Biochemist: The target is S-adenosyl-l-methionine hydroxide adenosyltransferase from Planctomycetia, possibly a single domain of it: MANRIDGQVTAIDSFGNLITDITREMLAGVPTDETVGVYCDEHETRGIFNAYADQPPMTLIALIGAQDCLELAIVEDSAKIMLGVRVGTPVQVKW

The starting nanobody, numbered sequentially along its chain, is: DVQLQASGGGSVQAGGSLRLSCVASQNVESFASLGWYRQVPGSQRERVALISRLGIKYAGSVEGRFTISRDNAKNSIYLQMNNLKPEDSAVYYCRAKNEDEYWGQGTQVTVSS

A model of the two together, with the target as the first chain:
């Protein structure tokens, strides 16, 4: 049993949030609590939110965004800039 | 184009110390992350230490023994390696990254029992 999904950044929105090709359907049956890790470049965040969560500034979070795909964001900042990433950067979900 | 020059490797007995240096051809504070990685033949390169805009992180196997640092005036990053063990033997590479990643040429560290 592989507890791993591999994808990549496919778009970056005007706020610097990273939109991936990992769909809600691909995440079906994957836990959303802190047992799930989401990885991009050298960075990790735990858990997947259904909507933007109230977290401290400078916190990397993963969520399912308006396009029903996994997104990575940094609270009150640009994930693109803070992580130094671009379209095509690998993203991994592990649980 | 960014150039990274790594140095400071060598042979040392277990328990010893080494300090690695990596000099960049441009301002190191302009990168999103700077790090040290190591590789033994036949294995994937593994992260040892990272300075990023989100903080400093270490591999669990080196925490408490290794210290990464940055000197912006000298465009350099360092890895202070204390209490070295034979399993620390590897080629050590420095990495600097924004959207693109840049690697140093590597410096060999050999720790004998």

Structural biologist: All structures and binding effects here are computational predictions, not experimental measurements.

Biochemist: What happens in CDR3 with R to H at position 95 and E to D at position 99?

Structural biologist: The binder's R95 forms salt bridges with target D41 and E42, while its E99 pairs with target K80 and contacts R86. Predicted affinity falls sharply, and no reliable complex emerges. Histidine is shorter and mostly uncharged, and aspartate has less reach, so either could break a charge pair.

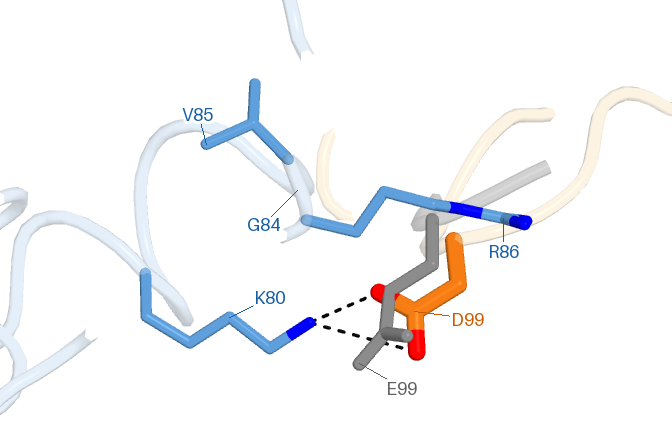
E to D at position 99 near target K80 and R86, with the old side chain gray, the new one orange and target residues blue. Only one of the repeated predictions is pictured each time, with dashes for its possible hydrogen bonds; a bond that most other predictions lack is treated as absent in the text.

Biochemist: And in CDR2, S to H at position 52 with R to T at position 53?

Structural biologist: S52 grazes target H43. R53 hydrogen-bonds to the backbone of target I81 and rests against M82. The calculation strongly disfavors this variant and cannot place it confidently. Threonine may be too short to reach that helix, or histidine may crowd its neighbors.

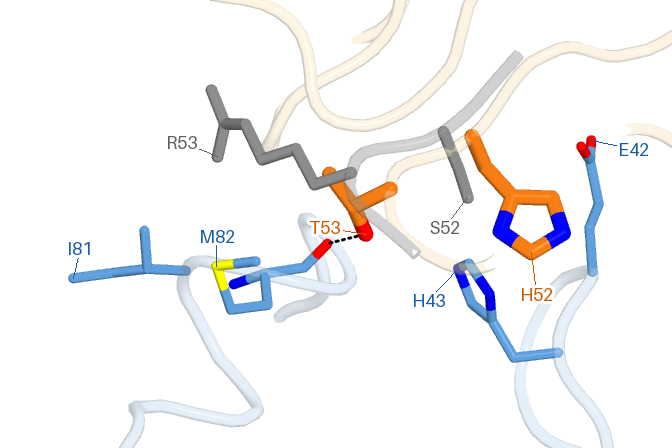
S to H at position 52 and R to T at position 53, with target E42, H43, I81 and M82.

Biochemist: What about S to T at positions 33 and 52, plus N to F at position 98?

Structural biologist: All three make only glancing contact: S33, in CDR1, with target D41, S52 with H43, and N98 with G84 and V85. The combination is predicted to be beneficial and becomes the parent.

T33 remains peripheral, but T52 packs against target H43, and F98 against I81 and G84. Binder K57 takes over from R47 in bonding to the target's E42 backbone, K97 gains a salt bridge to D41, and E99 a backbone bond to G84. Added nonpolar surface probably improves the fit, though no single swap can be credited.

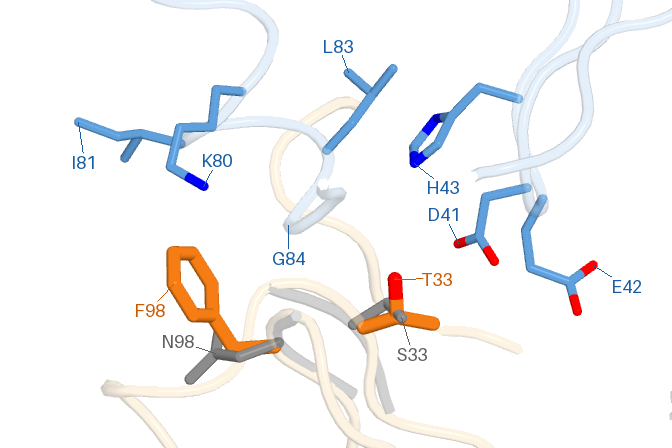
S to T at position 33 and N to F at position 98, with target D41, H43, I81 and G84.

Biochemist: On that parent, how do L to F at position 50 and K to Y at position 97 fare?

Structural biologist: L50, in CDR2, lies against target E42. K97 pairs with target D41 and bonds to the G84 backbone. The swaps are predicted to be neutral, so the parent stays. F50 still covers target E42, which binder T33 and R47 now also pack against, and Y97 contacts D41 and V85. This packing may offset losing the lysine's polar bonds, F98's contact with target I81 and E99's salt bridge to R86.

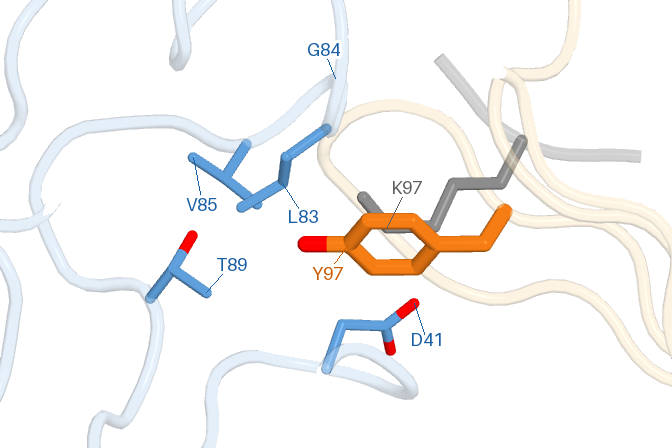
K to Y at position 97, with target D41, G84 and V85.

Biochemist: Take L to S at position 54, F to Q at position 98 and E to Q at position 99.

Structural biologist: L54, in CDR2, nestles against target H43 and I74, and F98 against I81 and G84. E99 now has salt bridges to both target K80 and R86. The modelled interaction gets much weaker, with no dependable pose. Two hydrophobic side chains and a charge disappear together, and any of those losses could matter.

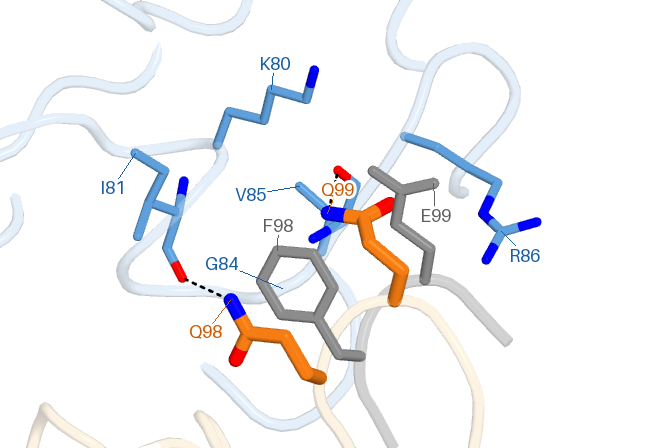
F to Q at position 98 and E to Q at position 99, with target K80, I81 and R86.

Biochemist: Suppose it is L to Q at position 54 and F to L at position 98, again with E to Q at position 99?

Structural biologist: The same contacts are at stake. This is predicted to be very harmful, and the binding mode is unresolved. Keeping position 98 hydrophobic is not enough here, perhaps because glutamine replaces neither leucine's nonpolar surface nor glutamate's charge.

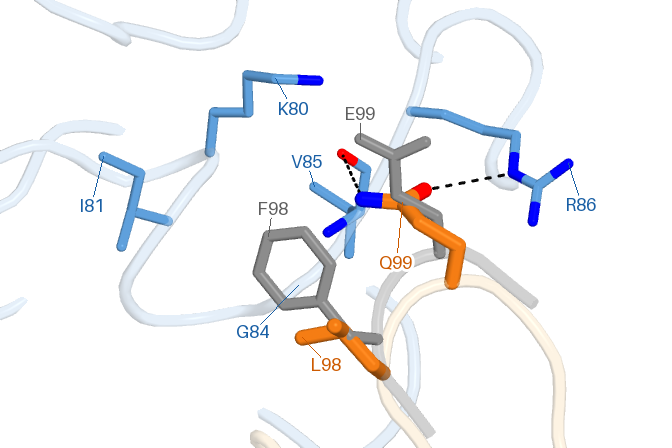
F to L at position 98 and E to Q at position 99, with target K80, I81 and R86.

Biochemist: What of A to G at position 32 and R to G at position 95?

Structural biologist: A32, in CDR1, touches target L83, and R95 bridges D41 and E42. Predicted affinity drops steeply, leaving no trustworthy structure. Glycine removes both side chains and may also loosen the loops.

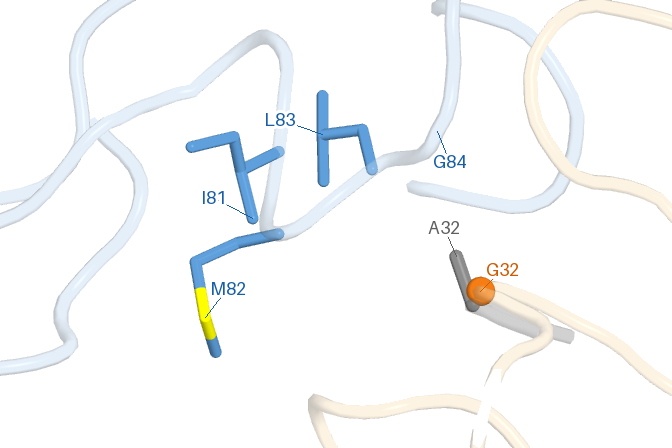
A to G at position 32, with target M82, L83 and G84.

Biochemist: How about L to H at position 54, R to M at position 95 and D to Y at position 100?

Structural biologist: L54 sits on target H43 and I74, R95 pairs with the two acids, and D100, in CDR3, pairs with target R86. The set is predicted to be highly deleterious, with no convincing docked arrangement. Neither methionine nor tyrosine can form a salt bridge, a likely cost against such charged loops.

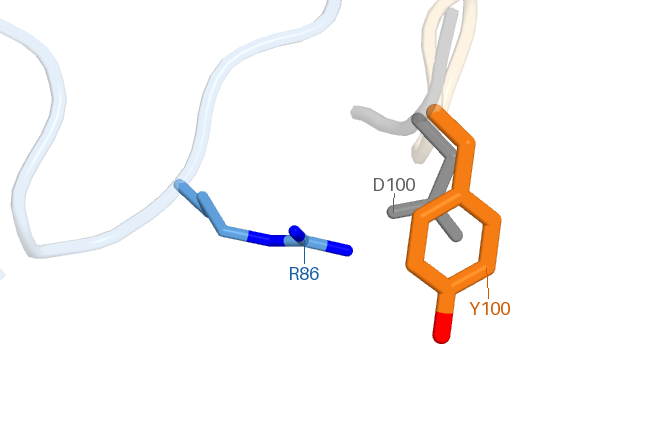
D to Y at position 100 beside target R86, with the variant overlaid on the parent's pose.

Biochemist: And L to F at position 54 with F to N at position 98?

Structural biologist: These residues cover target H43 and I74, and I81 and G84, respectively. The pair is heavily disfavored by the calculation, and its placement is uncertain. Asparagine is simply the starting residue, which casts suspicion on the ring at 54, though that swap is not isolated.

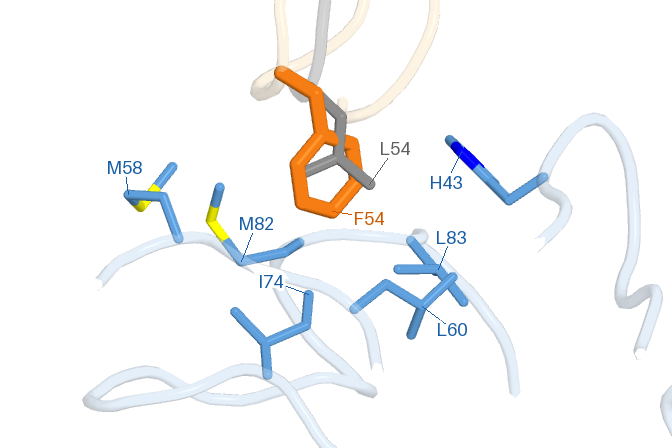
L to F at position 54, with target H43, M58, L60 and I74.

Biochemist: What follows from L to N at position 54, K to N at position 57 and D to Y at position 100?

Structural biologist: Besides L54's packing, this involves CDR2 residue K57's bond to the target E42 backbone and D100's pairing with R86. The modelled interaction weakens greatly, and no clear pose remains. Asparagine probably suits the nonpolar patch at target I74 poorly, and two charges vanish as well.

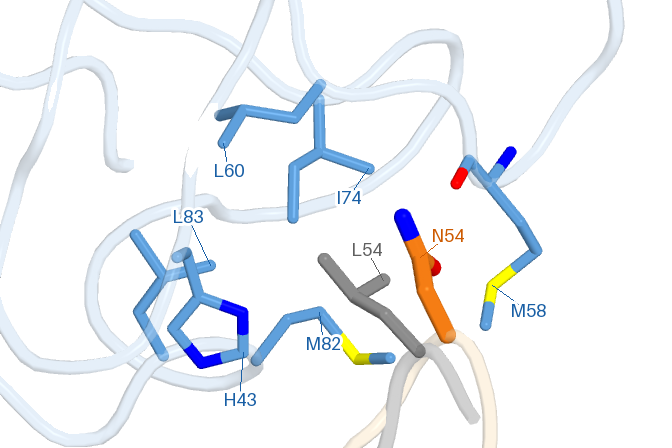
L to N at position 54 near target H43 and I74, with the variant superimposed on the parent's pose.

Biochemist: Consider A to V at position 32, K to L at position 57 and F to T at position 98.

Structural biologist: A32 contacts target L83, K57 the E42 backbone, and F98 both I81 and G84. Together the swaps are predicted to be harmless, without displacing the parent. V32 packs against target G84, while L57 and T98 only brush E42 and G84.

Several bonds go, including binder R53's to target I81 and K97's to D41. However, binder R47 regains the E42 backbone and K97 reaches that of L83, which may compensate. Neither K57 nor F98 appears indispensable.

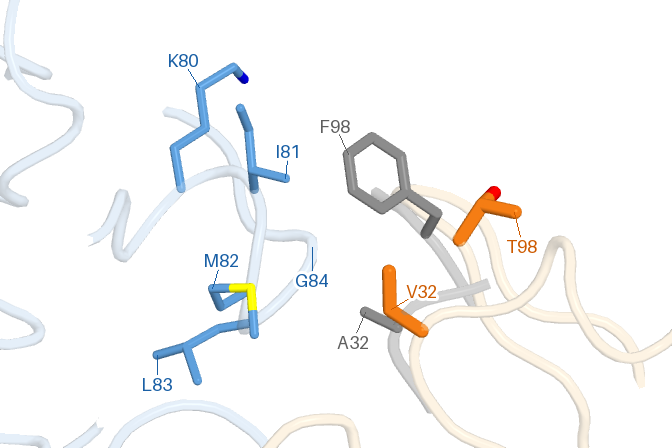
A to V at position 32 and F to T at position 98, with target I81, L83 and G84.

Biochemist: What do T to I at position 33 and E to W at position 99 do?

Structural biologist: T33 skims target D41, E42, H43 and L83. E99 pairs with K80 and R86 and shares a backbone bond with G84. Predicted affinity falls a long way. I33 packs against target E42, and W99 lies along K80 and R86 without the salt bridges or backbone bond. Binder L54 also loses target H43. Bulk seems a poor substitute for charge at 99.

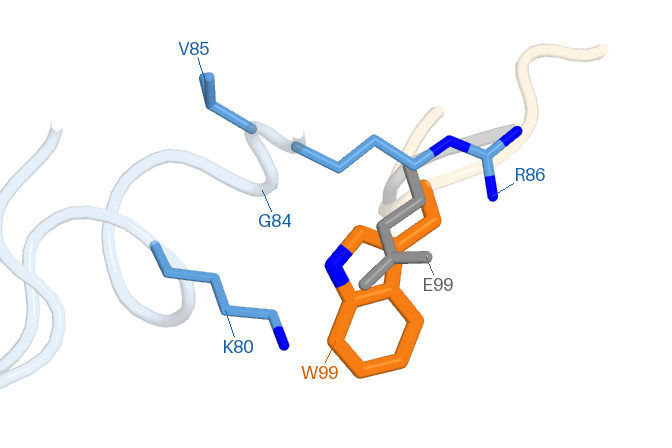
E to W at position 99, with target K80, G84 and R86.

Biochemist: And T to Y at position 33 with L to M at position 54?

Structural biologist: T33 has only those light contacts, and L54 meets target H43 and I74. This variant is predicted to be deleterious. Y33 packs against all four target neighbors and hydrogen-bonds to H43 and the L83 backbone, while M54 adds M58. Yet binder R95 loses its salt bridge to target D41, and K97 its packing there. The new contacts may come at the expense of a more valuable one.

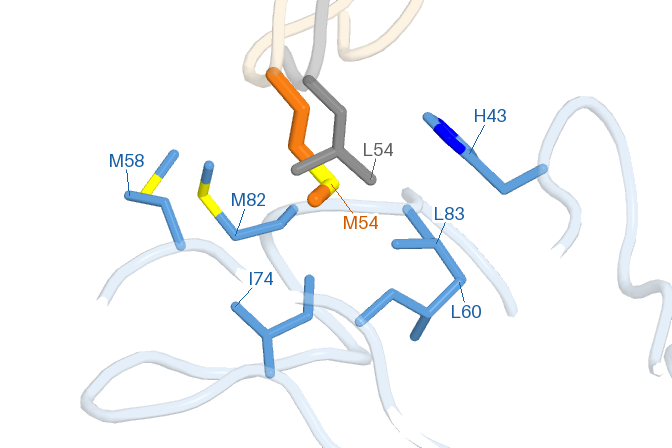
L to M at position 54, with target H43, M58 and I74.

Biochemist: How does A to I at position 32 go with F to N at position 98?

Structural biologist: A32 rests on target L83, and F98 on I81 and G84. The calculation disfavors this by a wide margin and settles on no firm pose. Since valine and threonine are tolerated here in another variant, isoleucine may exceed the available room, or losing the ring may go uncompensated.

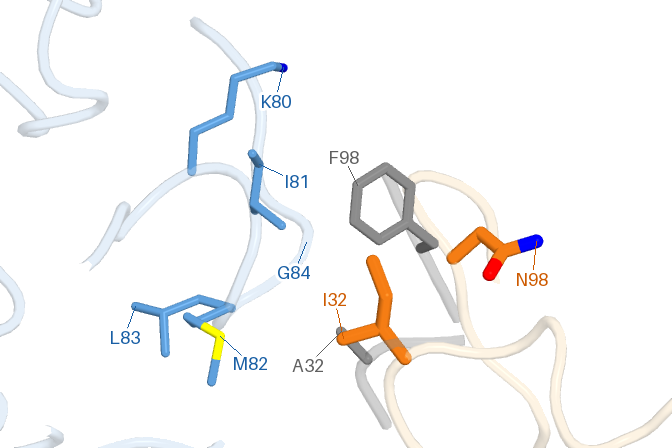
A to I at position 32 and F to N at position 98, with target I81, L83 and G84.

Biochemist: What about L to T at position 54 and E to P at position 99?

Structural biologist: L54 packs against target H43 and I74, and E99 engages K80, G84 and R86. The modelled interaction becomes far weaker, with no credible complex. Proline lacks both a charge and a backbone NH, and threonine offers less nonpolar surface than leucine.

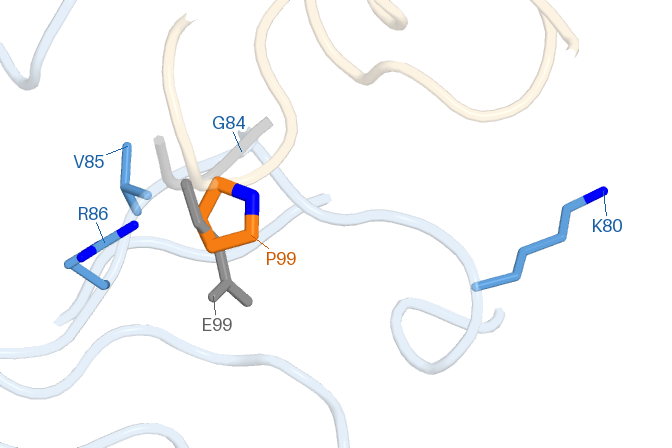
E to P at position 99, with target K80, G84 and R86.

Biochemist: And A to Y at position 32 alongside L to M at position 54?

Structural biologist: A32 adjoins target L83, and L54 adjoins H43 and I74. These swaps are predicted to be severely harmful, and the pose is undetermined. M54 still allows a modelled complex when paired with Y33, so the bulky tyrosine at 32 is the likelier problem.

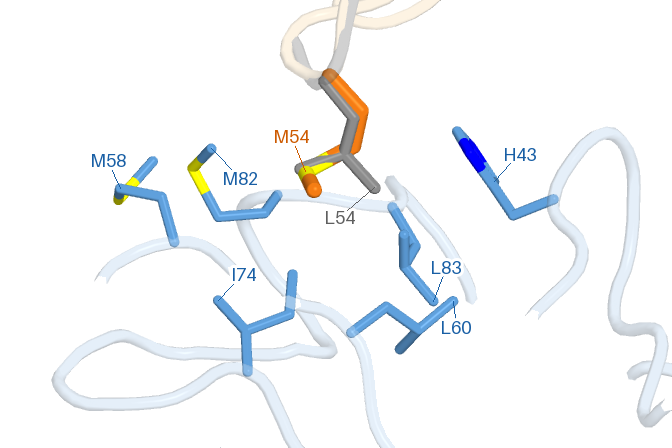
L to M at position 54, with target H43, M58, L60 and I74.

Biochemist: What happens with V to I at position 28 and K to Q at position 97?

Structural biologist: V28, in CDR1, has no lasting target contact. K97 pairs with target D41 and bonds to the G84 backbone. Predicted affinity rises substantially, and both swaps carry forward.

I28 still makes no stable contact. Q97 gives up the salt bridge but hydrogen-bonds to the backbones of both target L83 and G84, and binder R47 recovers its bond to the E42 backbone. The amide probably suits this backbone edge, although an indirect effect of I28 cannot be excluded.

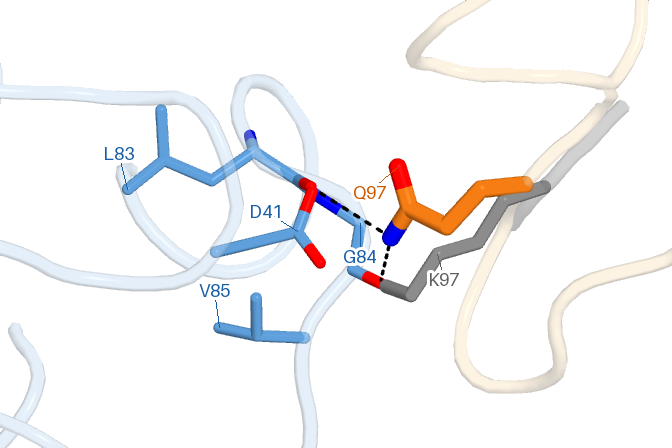
K to Q at position 97, with target D41, L83 and G84.

Biochemist: Which design is best overall?

Structural biologist: That variant, which differs from the start by I28, T33, T52, Q97 and F98. It is favored far above the starting design, with a confidently modelled interface: DVQLQASGGGSVQAGGSLRLSCVASQNIESFATLGWYRQVPGSQRERVALITRLGIKYAGSVEGRFTISRDNAKNSIYLQMNNLKPEDSAVYYCRAQFEDEYWGQGTQVTVSS

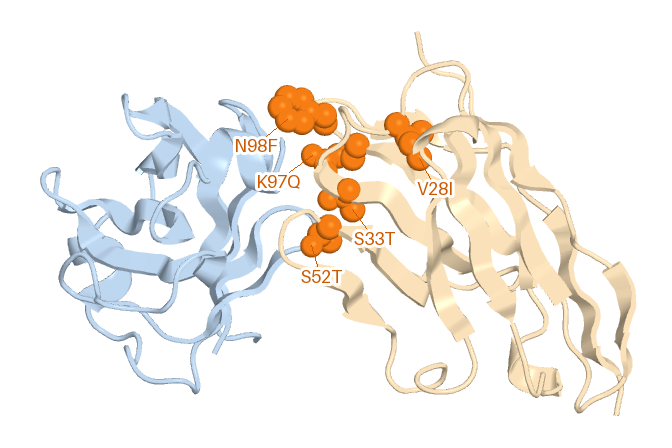
The final complex, with the target pale blue, the binder pale orange and side chains that differ from the start as orange spheres.

Biochemist: So what does this target want from a binder?

Structural biologist: The predictions favor matching its two charged patches. Binder R95 pairs with target D41 and E42, and E42 is further held by framework Y37 and R47 and by L50 and K57. Binder E99 and D100 supply acids for target K80 and R86.

They also favor hydrogen bonds to the target's backbone, from binder R53 to I81 and from Q97 to L83 and G84. Compact packing completes the interface: binder T52 on target H43, L54 on H43, M58 and I74, and the more replaceable F98 on I81 and G84.

Every variant altering binder R95, E99 or L54 is disfavored, though always alongside other swaps. The predictions therefore argue against disturbing those residues, placing large side chains at 32 or 33, or adding contacts at the cost of R95's salt bridges.